# Substitutions in a minibinder against a DUF448 domain-containing protein

Target, a DUF448 domain-containing protein from an Actinomycetota bacterium: MTSSADLSASPTRTCVGCRTAAPQNQLLRVVLIADAVVPDLQLRQSGRGAYLHRSTACIDRAIQRRSLNRALQAQSQLNYDQLLALTSSFISPQA

Starting design, an 83-residue minibinder: QNNWKEVGGVNAPEKEAKELYEYLKKNIPKDKDLLLQLEPAKIYGKPLWVVELFVKDKKLAKKAEKEFDKMVDEFEALMKARQ

The site includes the target's helical arginines R61, R65 and R70, its loop residue R66, and a less charged patch around I63, Q77, Y80 and L84. The binder meets it with three strands, a loop and its second helix. All structures and changes in binding described here are predictions, not measurements. Each mutant carries substitutions in the binder and is compared with the working design, the best one up to that point.

## N11→R

N11, on the first strand, hydrogen-bonds to the target's I63 backbone and to R66, against which it also rests, and pairs backbone to backbone with target Q64. With N11→R, the modelled interaction gets much weaker. No reliable pose emerges. Arginine is probably too long to reproduce the asparagine's hydrogen bonds, and it brings positive charge next to target R66.

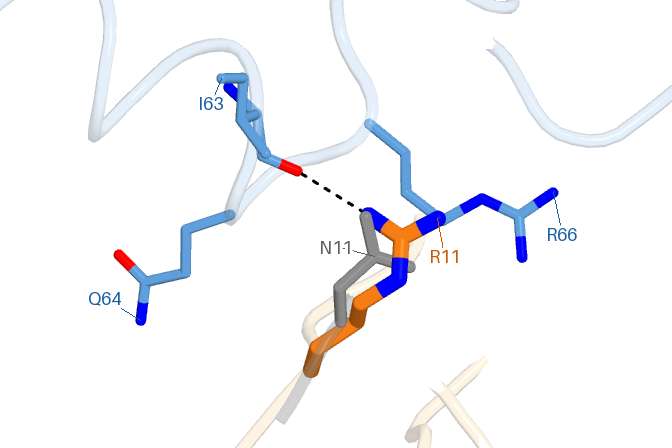
N11→R near target I63, Q64 and R66, with the old side chain in gray, the new one in orange and target residues in blue. Dashes in these pictures mark polar contacts in a single prediction; a bond that most other predictions lack is treated as absent in the text.

## K42→P

The backbone of K42, on the second strand, hydrogen-bonds to target Q77. K42→P is predicted to weaken binding. The proline makes no lasting contact, and binder N11 loses its hydrogen bond to target R66. Proline lacks an amide hydrogen and fits strands poorly, so it may distort the sheet.

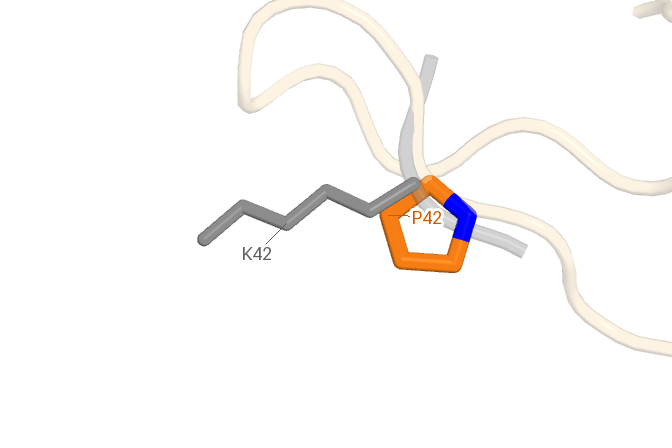
K42→P, with the old binder laid onto the new pose and no target residue close enough to draw.

## K42→N + E65→Q + D73→W

Alongside K42, with its backbone bond to target Q77, this mutant changes two acids on the second helix. E65 forms a salt bridge with target R70, and D73 with target R61 and R65. Predicted affinity decreases sharply. The binder cannot be placed with confidence. Lost charge pairing is a plausible cause, though no substitution is isolated.

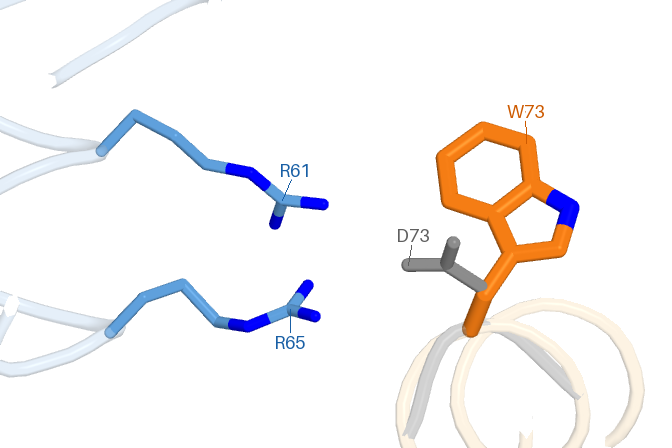
D73→W near target R61 and R65, with the mutant laid onto the earlier pose.

## V7→W + I43→L + V72→Y

V7 hydrogen-bonds through its backbone to target R70. I43, on the second strand, lies against target Q77 and Y80, and V72, on the second helix, against target R65. The predicted effect is strongly negative. The pose is too uncertain to show contacts. Replacing two valines with aromatic residues may crowd the interface.

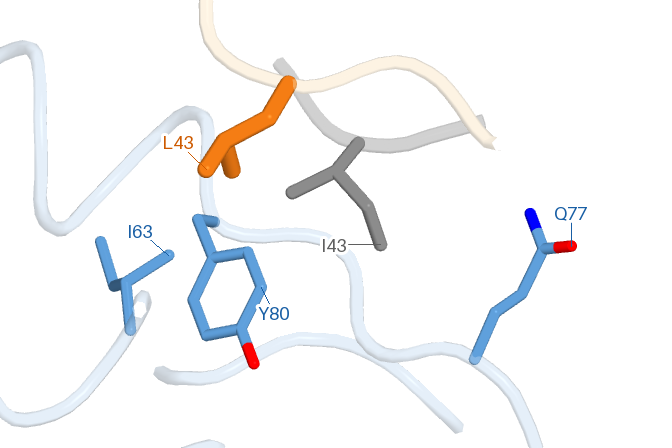
I43→L near target I63, Q77 and Y80.

## V50→W

V50, on the third strand, sits against target R66. The tryptophan mutant is predicted to bind much worse. It yields no dependable pose, and the likely reason is that the space beside this arginine cannot hold an indole ring.

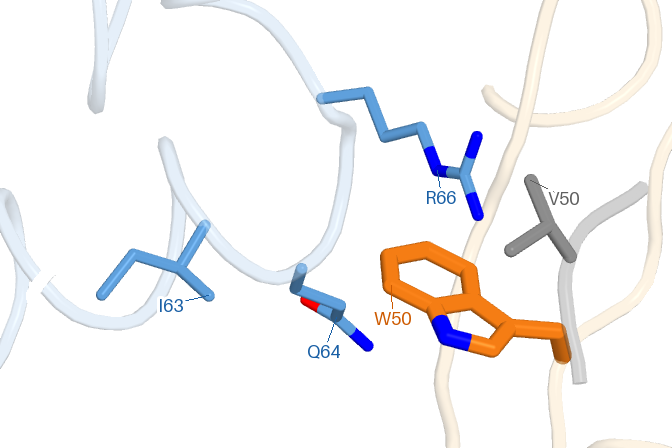
V50→W near target I63, Q64 and R66.

## D69→Y

D69, on the second helix, holds target R65 through a salt bridge and a backbone hydrogen bond. D69→Y is predicted to weaken binding greatly. The tyrosine hydrogen-bonds to the backbone of target R65 and lies against R65 and R70. Binder V10 gains contact with target Q64, while N11 loses its hydrogen bond to target R66. Aromatic packing seems a poor replacement for negative charge between these arginines.

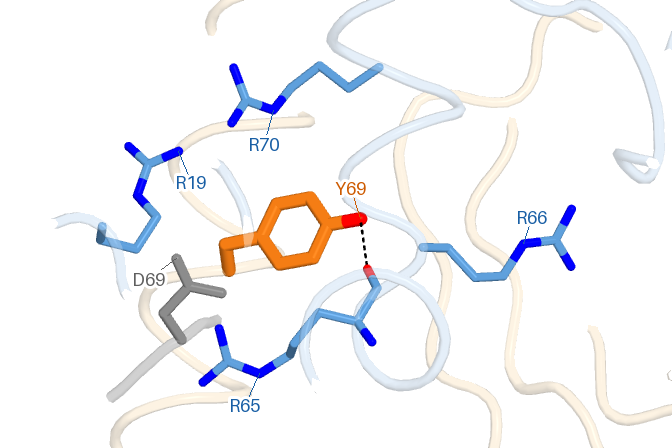
D69→Y near target R19, R65, R66 and R70.

## E22→Q + I43→L + V50→A

E22, on the first helix, has no regular target contact. I43 touches target Q77 and Y80, and V50 touches target R66. Predicted affinity is essentially unchanged, and the substitutions are not kept. Q22 stays off the interface, L43 contacts target I63 and Y80, and A50 still reaches target R66. Leucine's tolerance here suggests that the aromatic substitutions were the problem in the earlier mutant containing I43→L.

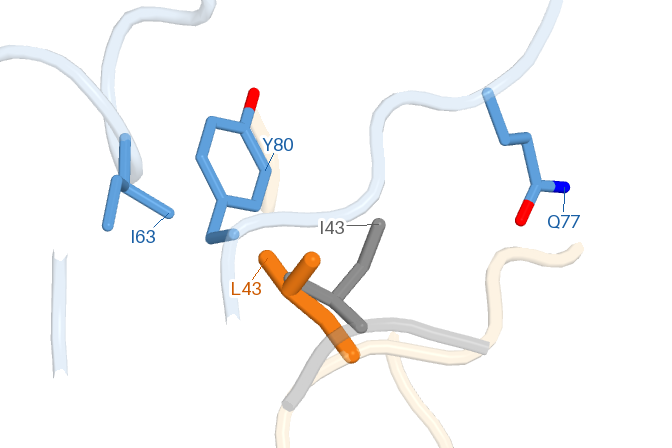
I43→L beside target I63, Q77 and Y80.

## V10→W

V10, on the first strand, only grazes target Q64, R65 and R66. With tryptophan in its place, the modelled interaction gets weaker. W10 does settle against target Q64 and R65, so the contacts do not explain the result.

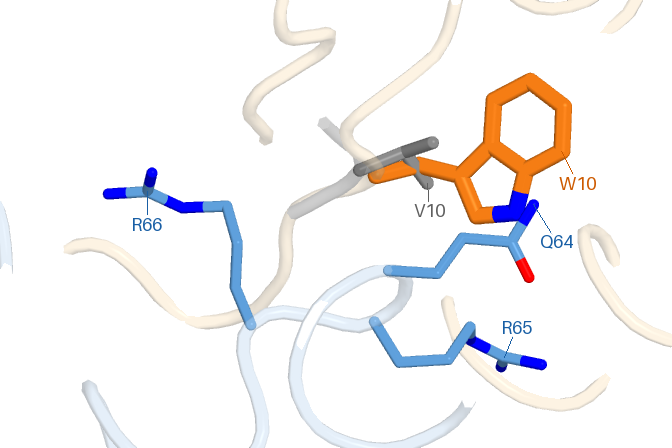
V10→W near target Q64, R65 and R66.

## E52→Q

E52, on the third strand, forms a salt bridge with target R66. E52→Q is predicted to strengthen binding, and this mutant becomes the working design. The glutamine makes only marginal contact with R66, so the contacts offer no direct explanation. Binder E6 also pairs with that arginine, and a second acid may cost more to shield from water than it returns.

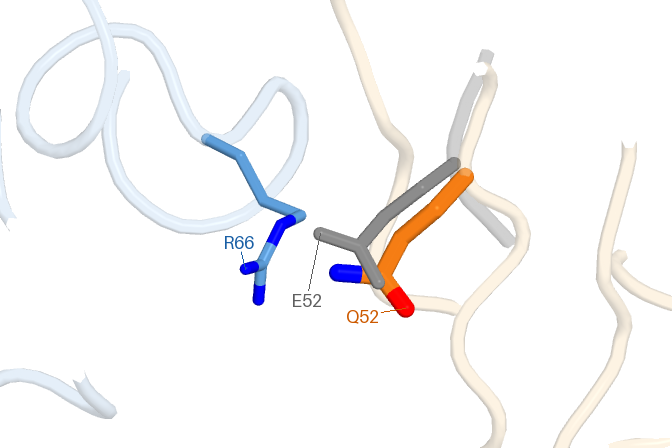
E52→Q near target R66.

## K5→R + V51→L + V72→A

K5 and V51, on the first and third strands, have no persistent target contact, while V72 leans on target R65. Predicted affinity increases, and all three substitutions are carried forward.

Binder R5, L51 and A72 lightly brush target Q73, R66 and R65, respectively. Binder Y44, in a loop, leaves target I63 and hydrogen-bonds to the backbone of Y80 and D81. Binder D69 gives up its bonds to target R65 and meets R19. The gain may come from this reseating, but it cannot be assigned to one substitution.

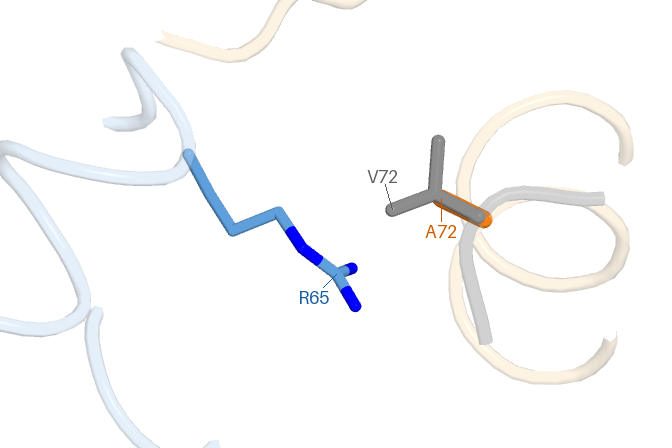
V72→A near target R65.

## G9→S + F54→A + E65→K

G9, on the first strand, skims target Q64, R65 and R66. F54, on the third, has no regular target contact, and E65 pairs with target R70. This mutant is predicted to bind far worse. No credible pose is found. Lysine could repel R70, and losing the phenylalanine could loosen the binder's own fold, but these effects cannot be separated.

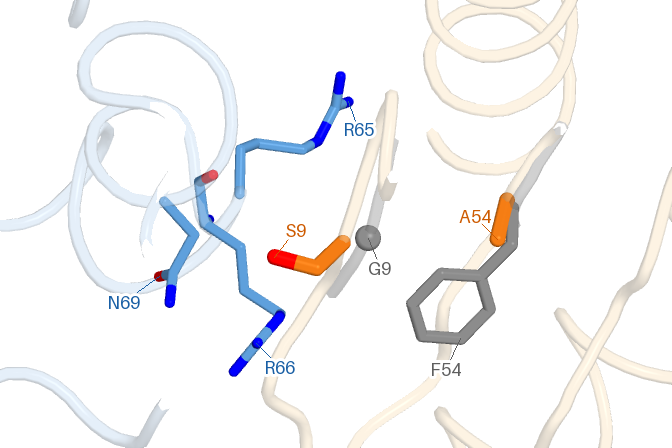
G9→S and F54→A, shown with target R65, R66 and N69, with the mutant laid onto the earlier pose.

## A41→I

A41, on the second strand, makes no sustained contact with the target. The predicted effect of A41→I is neutral, and the working design stays as it is. The isoleucine just reaches target Q77, while binder K42 loses its backbone hydrogen bond to that residue. The changes may offset each other.

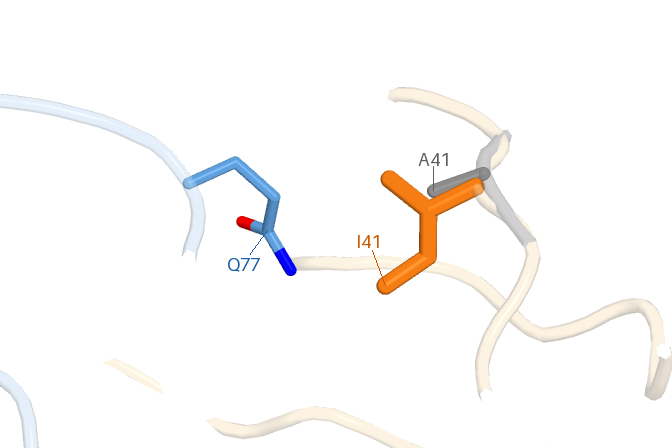
A41→I near target Q77, with the old binder laid onto the new pose.

## E6→R + E16→Y + I43→T

E6, on the first strand, forms a salt bridge with target R66. E16, on the first helix, has faint contact with target Q64, as I43 now does with target Q77. The modelled interaction gets far weaker. The binder's position is left unresolved. Charge reversal beside R66 is the most obvious suspect, although the other substitutions may contribute.

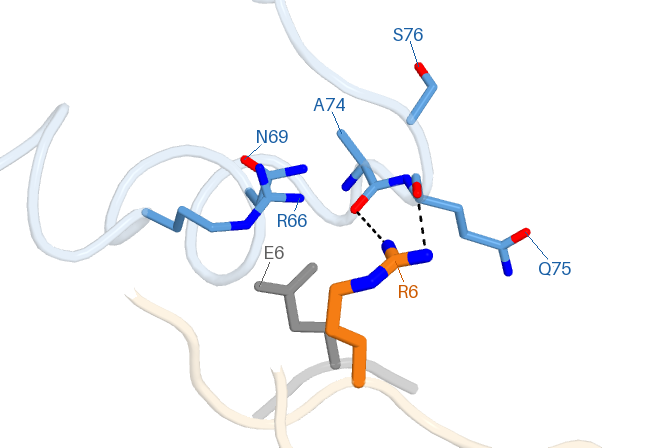
E6→R near target R66, N69, A74, Q75 and S76.

## E16→I + A72→I + E76→K

E16 and A72 have slight contact with target Q64 and R65, respectively. E76, on the second helix, forms salt bridges with target R61 and R65. Together, the substitutions are predicted to weaken binding severely.

I16 is off the interface, I72 presses against target R65, and K76 puts positive charge close to target R61 and R65. Binder D69 moves from target R19 back to R65, and Y44 loses its bond to the target's D81 backbone. Repulsion at binder position 76 probably accounts for part of the loss.

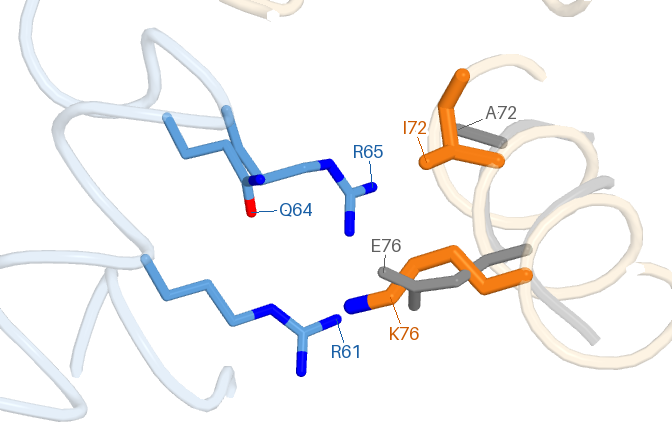
E76→K and A72→I near target R61, Q64 and R65.

## W4→F + I28→T + E65→K

W4 and I28 lie in loops without regular target contact, while E65 rests against target R70 in a salt bridge. Predicted affinity decreases. F4 and T28 remain off the interface, and K65 stays against R70, now with like charge. Binder Y44 loses its bond to target D81, and D69 its packing with target R19. Repulsion is the simplest reading, though the loop substitutions could affect the fold.

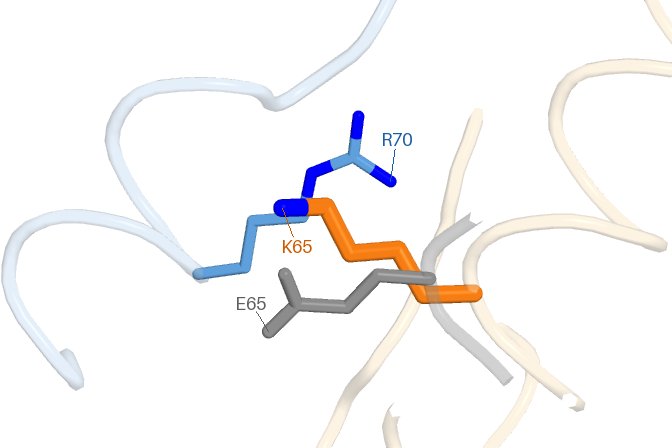
E65→K near target R70.

## A41→I + V50→A + D69→E

A41 has no lasting target contact, V50 lies against target R66, and D69 now forms salt bridges with target R19 and R70. The predicted effect is positive, and all three substitutions enter the working design.

E69 bridges target R65 and R70, I41 rests against target Q77, and A50 grazes target R66 and Q77. Binder E39 and Q52 gain hydrogen bonds to target Q77, and I43 regains contact with target Y80. Hydrogen bonds from binder V7, K42 and Y44 to target R70, Q77 and Y80, respectively, are lost.

Glutamate's longer reach may suit the gap between the arginines, while the smaller A50 may make room for target Q77. A41→I and V50→A each appeared in a neutral mutant, but D69→E is not tested alone, so the credit stays with the combination.

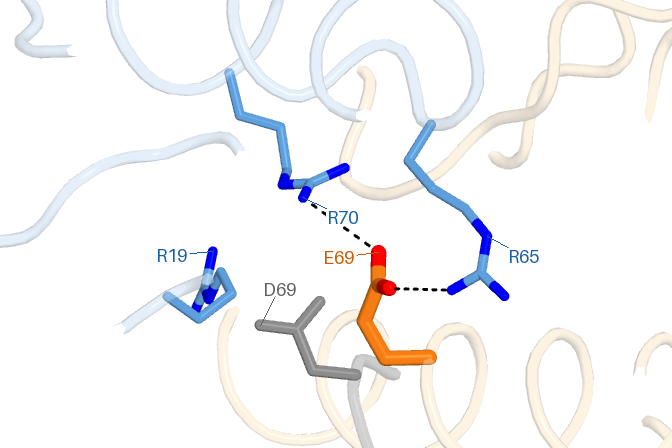
D69→E near target R19, R65 and R70.

## G8→Y + E65→W + A72→Y

G8, on the first strand, is in slight contact with target R70, which E65 holds in a salt bridge. A72 just touches target R65. This mutant is predicted to bind much worse. Y8 hydrogen-bonds to target R65, Y8 and W65 lie against target R70, and Y72 contacts target R65 and hydrogen-bonds to Q64. These additions apparently fail to offset the lost salt bridge or the extra bulk.

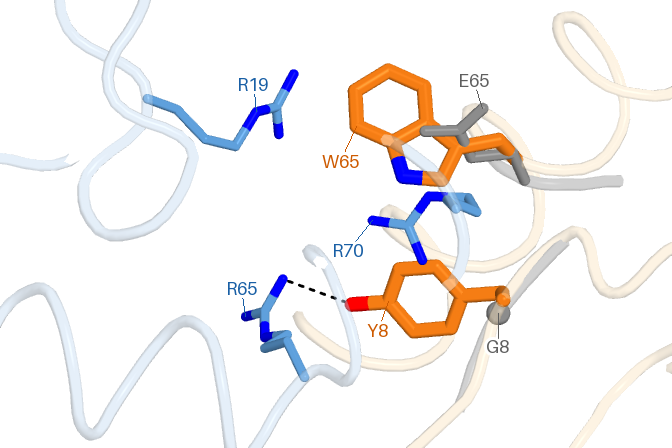
E65→W and G8→Y near target R19, R65 and R70.

## E6→L + L51→M + E69→D

E6 pairs with target R66 and rests against target N69. L51 grazes target R66, and binder E69 bridges target R65 and R70. Predicted affinity decreases steeply.

L6 keeps the contact with target N69 and gains a backbone hydrogen bond to target Q75, but the salt bridge is gone. M51 leaves the interface, and D69 pairs only with target R70. Binder V7 regains its bond to target R70 and Y44 meets target A85, while E39 and Q52 lose their bonds to target Q77. Reduced charge pairing is a likely contributor.

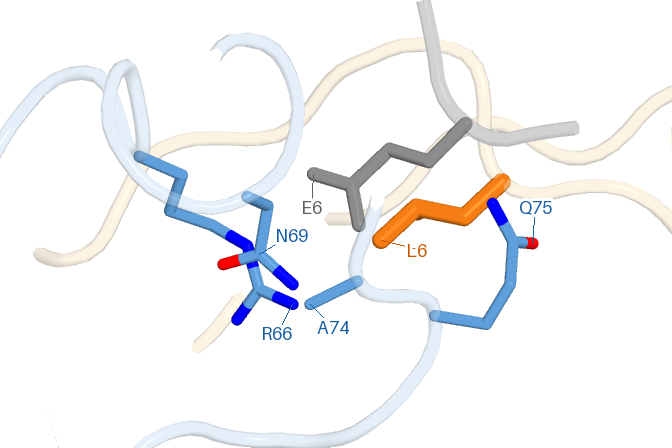
E6→L near target R66, N69, A74 and Q75.

## The final design and what the target favors

The best design overall carries K5→R + A41→I + V50→A + V51→L + E52→Q + D69→E + V72→A. It is predicted to bind far better than the starting design, and its interface is modelled with confidence.

Final sequence: QNNWREVGGVNAPEKEAKELYEYLKKNIPKDKDLLLQLEPIKIYGKPLWALQLFVKDKKLAKKAEKEFEKMADEFEALMKARQ

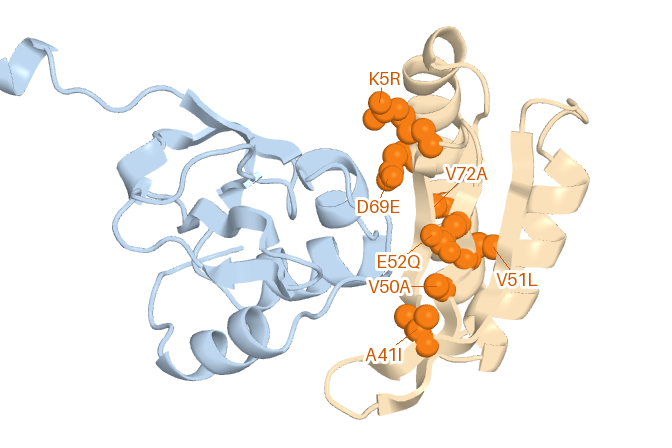
The final complex, with the target in pale blue, the binder in pale orange and side chains that differ from the start as orange spheres.

The predictions favor an acidic face on the binder's second helix: E65 for target R70, E69 for target R65 and R70, and D73 and E76 for target R61 and R65. Every mutant that removes one of these charges is predicted to bind worse, although only position 69 is tested alone. At target R66, they favor an acid at binder position 6 and a neutral glutamine at 52, so not every possible salt bridge helps. The short, polar N11 ties the binder to the backbone of target I63 and Q64.

Across the rest of the site, binder E39 and Q52 hydrogen-bond to target Q77. The aliphatic I41 and I43 cover target Q77 and Y80, and the aromatic Y44 lies against target D81 and L84. Small side chains appear to suit binder positions 50 and 72.

The predictions argue against positive charge facing the target's arginines, proline at binder position 42, and large aromatic residues at binder positions 10, 50 and 69, even where they add contacts.